Shaping a minibinder against RibD

The target is the riboflavin biosynthesis protein RibD from Actinacidiphila bryophytorum, possibly just one domain of it, and the starting design is a helical minibinder of 67 residues.

Target sequence: MRIKSRMSTSADGYVTTPAGWPALTADPAFVPGQSHGIREFLDGCEAALMGRTTFEPALNNDRWPWPDLDVFVLASHRPAGTPDHVVTESDPVRLLEAVRAANRGGDVHLIGGPRTIGTFHALGALDRLELVVLPLLFGGGMQLTPGLDPAAGLAFESQRALPGGAVEIAYSCEGSRAPLPGRPASQR

Starting design: MTEEKRELRRKVKEILRRYRENGEPPTQEEKEIVLKFIRQILGVTDAVGFEEWFYLLFYDGWLEKID

Computed backbone of the complex, before any changes:
Amino acid sequence: MRIKSRMSTSADGYVTTPAGWPALTADPAFVPGQSHGIREFLDGCEAALMGRTTFEPALNNDRWPWPDLDVFVLASHRPAGTPDHVVTESDPVRLLEAVRAANRGGDVHLIGGPRTIGTFHALGALDRLELVVLPLLFGGGMQLTPGLDPAAGLAFESQRALPGGAVEIAYSCEGSRAPLPGRPASQR
Amino acid sequence: MTEEKRELRRKVKEILRRYRENGEPPTQEEKEIVLKFIRQILGVTDAVGFEEWFYLLFYDGWLEKID
Repeated sequence: MRIKSRMSTSADGYVTTPAGWPALTADPAFVPGQSHGIREFLDGCEAALMGRTTFEPALNNDRWPWPDLDVFVLASHRPAGTPDHVVTESDPVRLLEAVRAANRGGDVHLIGGPRTIGTFHALGALDRLELVVLPLLFGGGMQLTPGLDPAAGLAFESQRALPGGAVEIAYSCEGSRAPLPGRPASQR
Repeated sequence: MTEEKRELRRKVKEILRRYRENGEPPTQEEKEIVLKFIRQILGVTDAVGFEEWFYLLFYDGWLEKID
């Protein structure tokens, strides 16, 4: 089991455009569902792990977004209308324990948002980070680093060129600290 | 629901229908229409979660759920 995240960034380090749109959507070479390695990343995932604000919009839709995945949500309270099969926890350590206990050997997509990615990264639970570096300069927007623990390092695993001049870079998230159950992100 | 939001929903349904039926990818202008729909109608505000929701709208079967 690997808990993994994938994000797109401009060449100057922004995960959104200045207008606040996802960086990947600004690339003319990006075709939803077909390009930039998204399908390969999602293959082998059995679970999705996310924060409340990423999850809640699913409750306003008739179609369930994750029909083939176990769903785990970090939330201070269980949102009204949450289906019985969705696991919610307020404590990230307890949620991580639930993710690990349910795992059947597949990977876990740590979707976001940025604070939720940072929470599990600080626990040493983010195993793999994939960055798609787009051949674009934004000059502004949201930066990647506010969501990540700056005390931990990254180890290079692989890279490849993607169509249209993007570069995919994969890192293992080196834990200078062993995974430490019970260390909440608020201790930083 | 306002007339602006009804028009946005209709445009998104057409974009998704063309993609599903003909394999026609959205133009950059059409991507912005879909992004506005995600923010204004679906209520997604998390920038990283936008990529997930953007991807999910192009999954087969979403056309039946966009009214």

The binder sits on a loop-rich face of RibD, mainly through its second and third helices and the loop between them. Helix 2 lies along the target's G20 to F30, the loop reaches the target's T54, P57 and M142, and helix 3 spreads aromatic side chains from the target's P22 and P32 across to P65. Every structure and binding outcome here is computed, and none has been measured.

Round 1 tries L35F+E52F+Y55D. The binder's L35 rests on the target's W21, P22 and T25, its E52 hydrogen-bonds to W66 and touches I111, and its Y55 lies against G33, I38 and L42. How does the trio change binding?

Prediction: It boosts binding, and the variant becomes the current lead. F35 sits on the target's T25, F52 packs against its P65 and W66, and D55 keeps touching I38 while forming a salt bridge with the target's R39. A ring on a nonpolar patch and an acid beside an arginine both make chemical sense, though the credit cannot be divided.

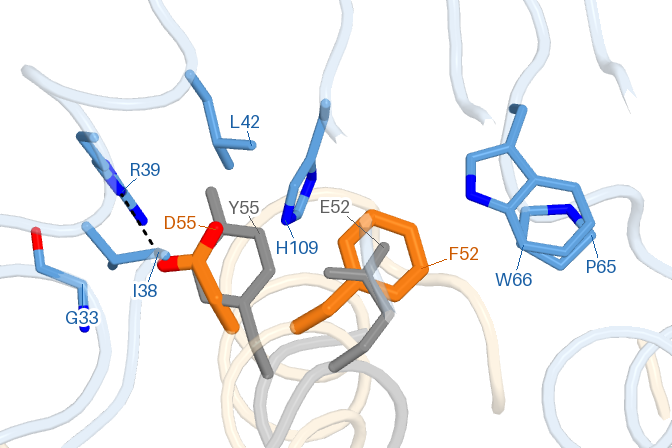
Y55D and E52F near the target's I38, R39, P65 and W66, with old side chains gray, new ones orange and target residues blue. Here and below, any dashes link polar atoms that lie close in one sampled model; some don't hold up in repeat predictions, and the text doesn't count them.

Round 2 tries W53Y in helix 3, where the tryptophan lies on the target's P57, A58 and P65. Should it be kept for affinity maturation?

Prediction: Yes, it seems to improve binding, and it joins the lead. The tyrosine hydrogen-bonds to the backbone of the target's T54. The starting tryptophan made such a bond too, but no longer does after round 1, so the smaller ring may recover it more comfortably.

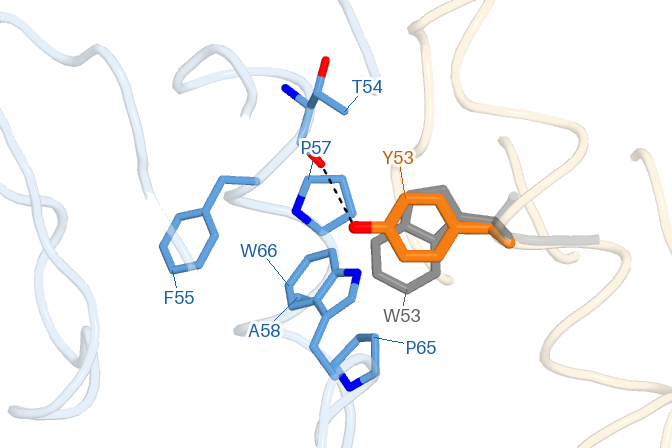
W53Y among the target's T54, P57, A58 and P65.

Round 3 tries L42K in helix 2, where the leucine only grazes the target's P57, N60 and N61. Is this variant a stronger binder than the current lead?

Prediction: No, much weaker. The lysine settles against the target's N61, while the binder's D46, A47 and F52 lose packing on T54, P22 and P65, respectively. Leucine may help hold the neighboring loop in place, a job that suits a flexible, charged side chain poorly.

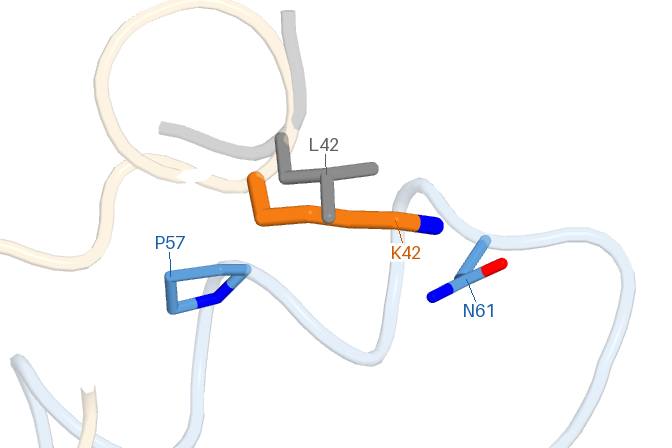
L42K beside the target's P57 and N61.

Round 4 tries P25Q+R39M+D46P. The binder's P25 touches the target's V31, its R39 lies on W21 and hydrogen-bonds to the backbone of G20, and its D46 hydrogen-bonds to T54. Would these mutations disrupt binding?

Prediction: Yes, severely. Q25 finds the backbone of the target's P32, but M39 now packs on P22, and P46 on G20 and P22. Neither of those side chains can make its predecessor's hydrogen bond, a plausible cost, although the mutations are not separated here.

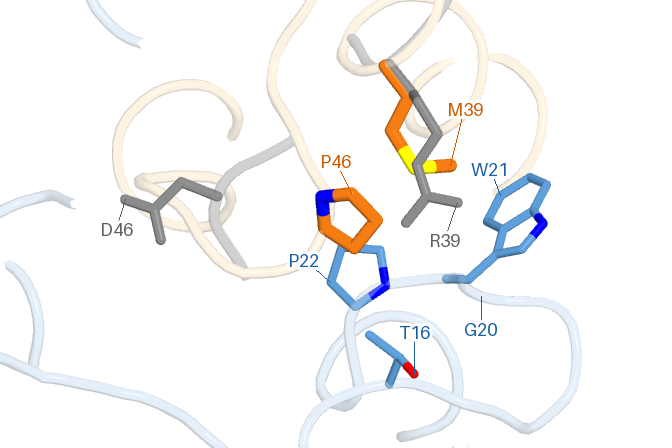
D46P and R39M near the target's G20, W21 and P22, with the old binder laid onto the new pose.

Round 5 tries L42K+W62R. The binder's L42 skims the target's P57, N60 and N61, while its W62, in the tail, packs on N61 and R63 and hydrogen-bonds to the latter's backbone. Does the pair make a stronger binder?

Prediction: No, a weaker one. K42 makes only glancing contact, R62 puts a positive charge close to the target's R63, and the binder's V48 slips off M7 and P114. Repulsion could contribute, but L42K alone fared worse still, so W62R cannot simply be blamed.

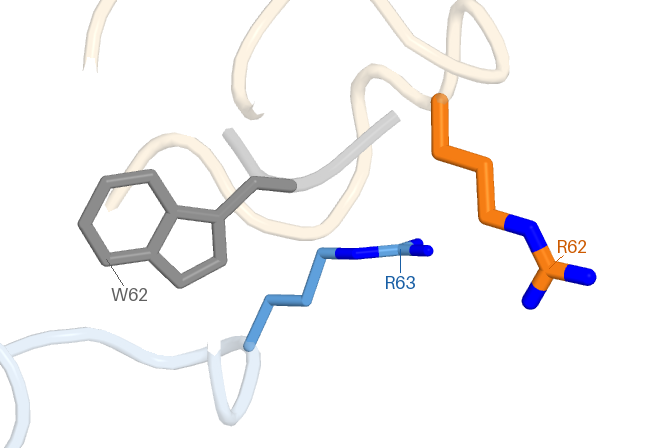
W62R next to the target's R63, with the old binder laid onto the new pose.

Round 6 tries D46T+E51S+L56V. The binder's D46 hydrogen-bonds to the target's T54, its E51 packs on L24 and I38, and its L56 rests on P65. What do these mutations do to binding?

Prediction: They erode it badly, and the binder shifts position. T46 moves to the target's I111, S51 touches F30 and I38 and hydrogen-bonds to the backbone of S35, and V56 finds no lasting partner. Several footholds change at once, so any of the mutations could be responsible.

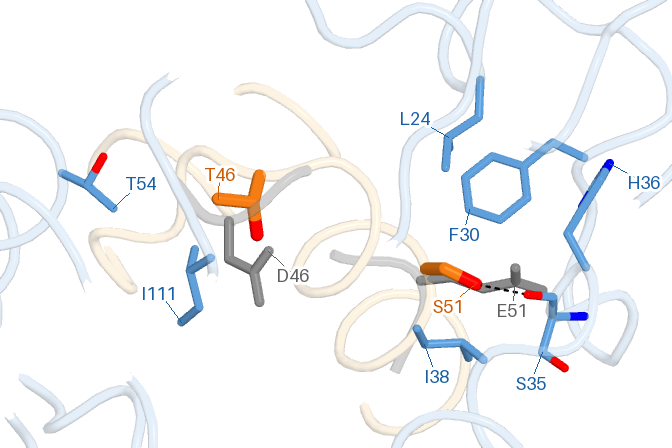
E51S and D46T near the target's F30, S35, I38, T54 and I111, with the old binder laid onto the new pose.

Round 7 tries F50Y in helix 3, where the phenylalanine packs on the target's P22 and T25. Does it belong in the next design?

Prediction: No, it seems to undermine binding heavily. Y50 keeps the target's P22 but loses T25, and the binder's D46 and A47 lose packing too. The added hydroxyl gains no hydrogen bond to the target, suggesting a snug site with little room for a polar tip.

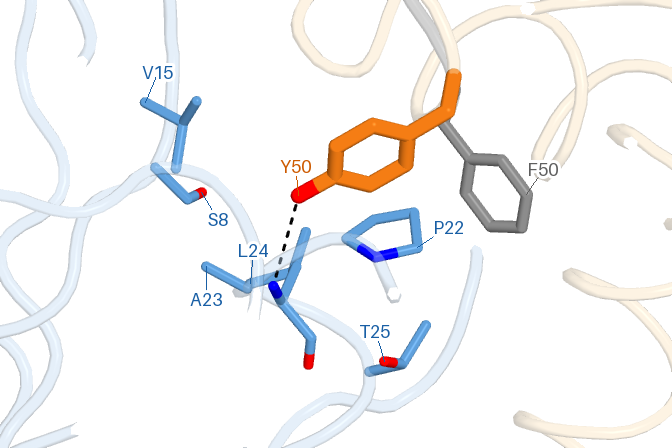
F50Y among the target's P22, A23, L24 and T25.

Round 8 tries R39Y in helix 2. This binder arginine lies on the target's W21 and hydrogen-bonds to the backbone of G20. Does the variant bind more tightly than the current lead?

Prediction: No, far less tightly. Tyrosine still packs on the target's W21, but the bond to G20 disappears, as it did with methionine in round 4. A new salt bridge from the binder's D60 to the target's R63 does not compensate. Arginine probably fits because it can both cover a ring and reach a backbone carbonyl.

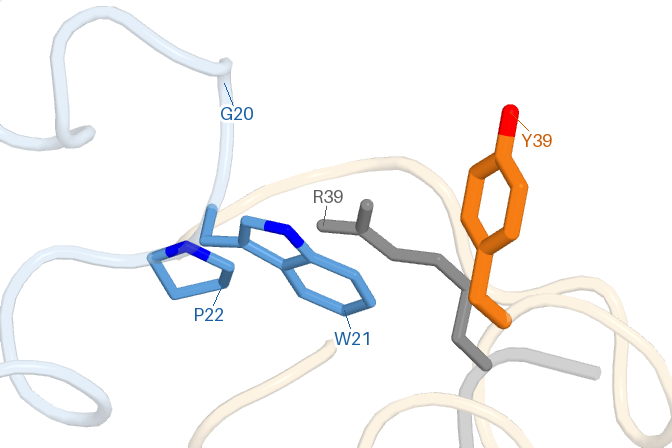
R39Y beside the target's G20, W21 and P22.

Round 9 tries E51V in helix 3, where the glutamate packs on the target's L24 and I38. Would it disturb binding?

Prediction: Yes, drastically, and no reliable bound arrangement emerges. That leaves no new contacts to interpret. Both valine here and serine in round 6 are shorter than glutamate, so reach may matter, even where nonpolar neighbors seem to invite valine.

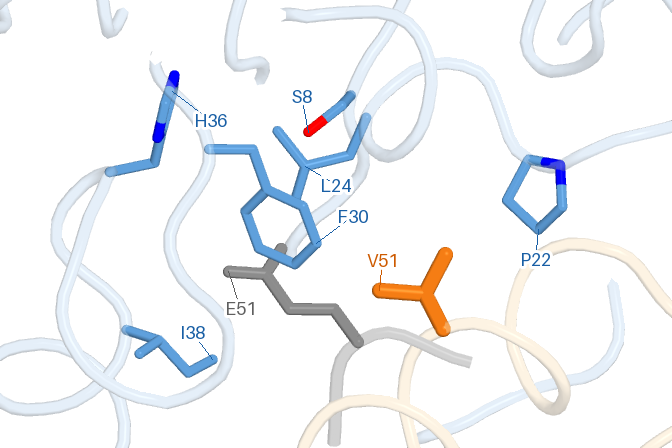
E51V near the target's L24, F30, H36 and I38.

Round 10 tries A47V+W62R. The binder's A47, in the loop before helix 3, touches the target's P22, and its W62 holds on to N61 and R63. Is this variant a stronger binder?

Prediction: Yes, stronger, and both mutations enter the lead. V47 packs on the target's T16, P22 and M142, the binder's D46 gains packing on G113, and R62 has no persistent contact. Valine filling spare room is the likelier explanation, but it is never tested alone.

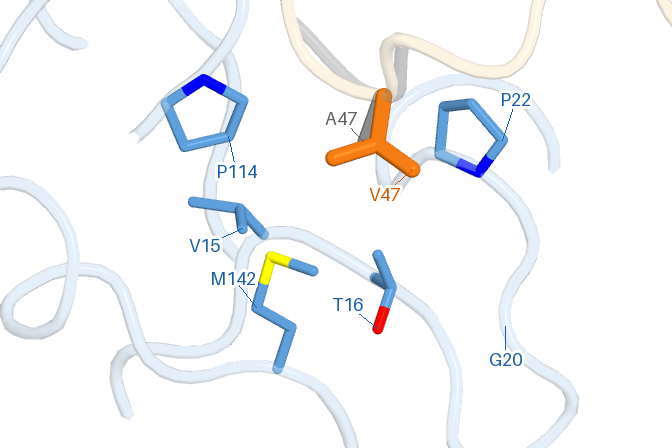
A47V among the target's T16, P22 and M142.

Round 11 tries L42K on this updated lead, where the binder's leucine still brushes the target's P57, N60 and N61. How does binding respond?

Prediction: It falls sharply, with no dependable docked structure. Every variant carrying this lysine has lost ground. The leucine's faint target contacts do not explain that, so a role in supporting the binder's own shape remains a reasonable guess.

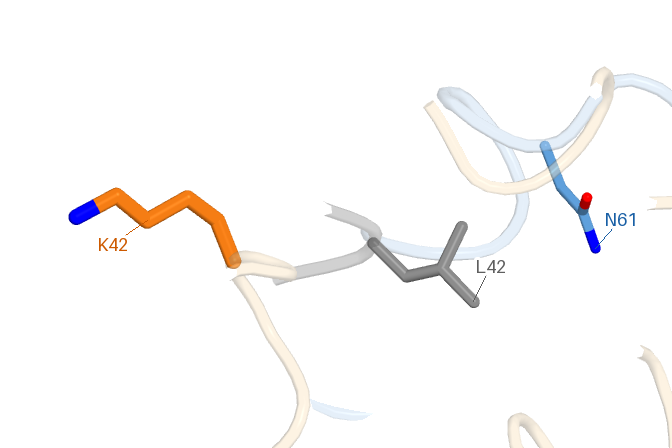
L42K near the target's N61, with the variant laid onto the earlier design's pose.

Round 12 tries V44A in the loop after helix 2, where the valine packs on the target's P57. Should it be carried forward?

Prediction: No, it appears to weaken binding greatly. Alanine still touches the target's P57, but the binder's V48 loses I117 and its F52 loses P65. The valine's bulk may brace the loop and so help seat helix 3.

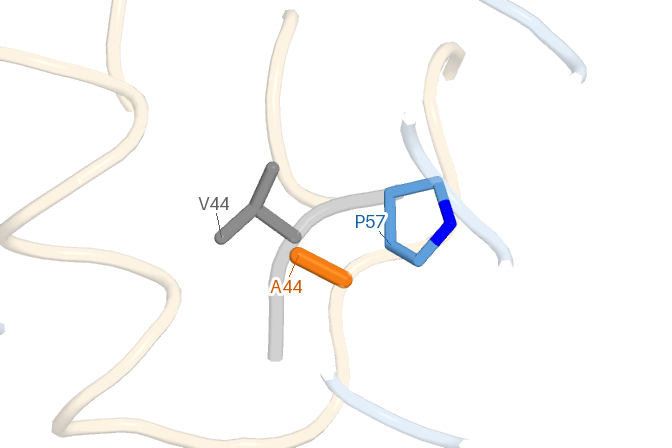
V44A against the target's P57.

Round 13 tries K36R+D60K+K65L. The binder's K36 and D60 lightly brush the target's W21 and R39, respectively, and its K65 packs on R63. Does this variant outdo the current lead?

Prediction: No, it binds much more weakly. R36 packs on the target's W21, but K60 has no stable contact, L65 only skims R63 and W64, and the binder's V44 loses P57. The binder's R9 also ends up close to the target's R63. Trading an acid for a base near target arginines may hurt, though no mutation is isolated.

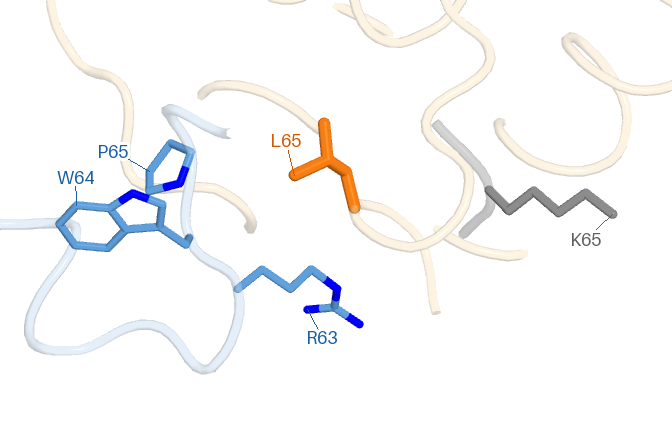
K65L near the target's R63, W64 and P65, with the old binder laid onto the new pose.

Round 14 tries F54L in helix 3, where the phenylalanine packs on the target's F30 and P32. Would it interfere with binding?

Prediction: No, it enhances binding and is adopted into the lead. Leucine keeps the same partners, while the binder's Q28 gains packing and a backbone hydrogen bond at the target's P28, and its K31 packs on P32. Contacts with the target's V31 and G33 are lost. The smaller side chain may let helix 2 settle closer to this target loop.

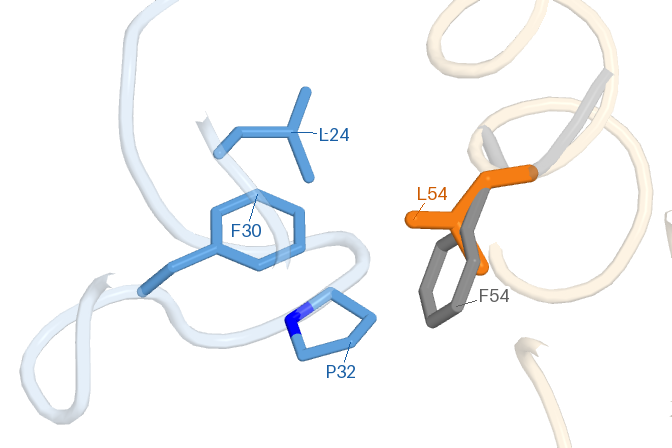
F54L beside the target's L24, F30 and P32.

Round 15 tries V48G+E64D. The binder's V48 opens helix 3 and packs on the target's M7, P114 and I117, while its E64, in the tail, hardly reaches D62. Is the result a stronger binder?

Prediction: No, it binds about as well, so the lead stands. G48 only grazes the target's I111, D64 has no regular partner, and the binder's V47 loses T16 and M142. Elsewhere, the binder's Y19 and P25 pick up the target's G33 and V31, which may offset the losses.

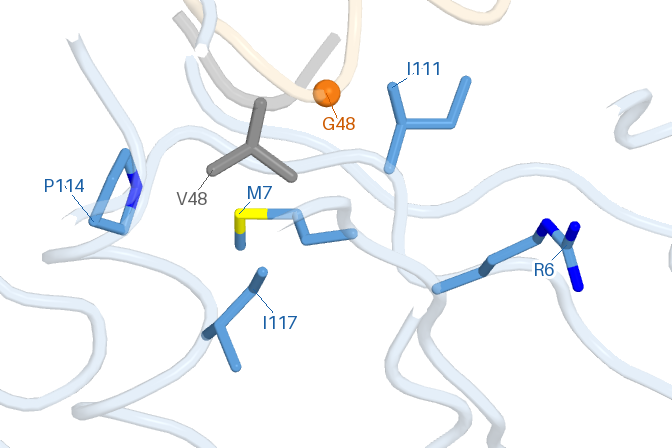
V48G near the target's M7, I111, P114 and I117.

The best design overall is the round 14 lead, carrying L35F+A47V+E52F+W53Y+F54L+Y55D+W62R. It is predicted to bind far better than the starting design, with a confidently modelled interface.

Final design: MTEEKRELRRKVKEILRRYRENGEPPTQEEKEIVFKFIRQILGVTDVVGFEFYLDLLFYDGRLEKID

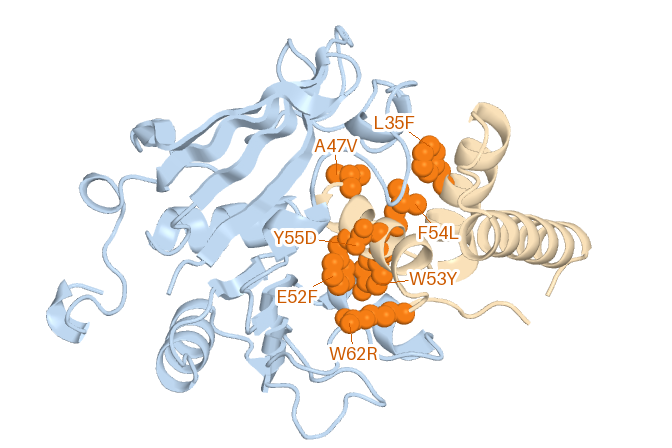
The whole final complex, with the target pale blue, the binder pale orange and side chains that differ from the start as orange spheres.

So what does RibD want from a binder? The predictions favor nonpolar side chains matched in size to their sites: valine at binder position 44 on the target's P57, phenylalanine at 50 on P22 and T25, and leucine at 54 on F30 and P32. They also favor arginine at 39 and tyrosine at 53, which hydrogen-bond to the target's backbone at G20 and T54, along with the long glutamate at 51 and the leucine at 42.

With support only from combined mutations, they favor phenylalanine at binder positions 35 and 52, valine at 47, aspartate at 55 facing the target's R39, and keeping aspartate at 46 for its bond to T54. Positions 48, 62 and 64 look more forgiving, at least in the pairings tried. The predictions argue against lysine at 42, a hydroxyl on the ring at 50, shorter side chains at 44 or 51, and giving up the hydrogen bond from 39.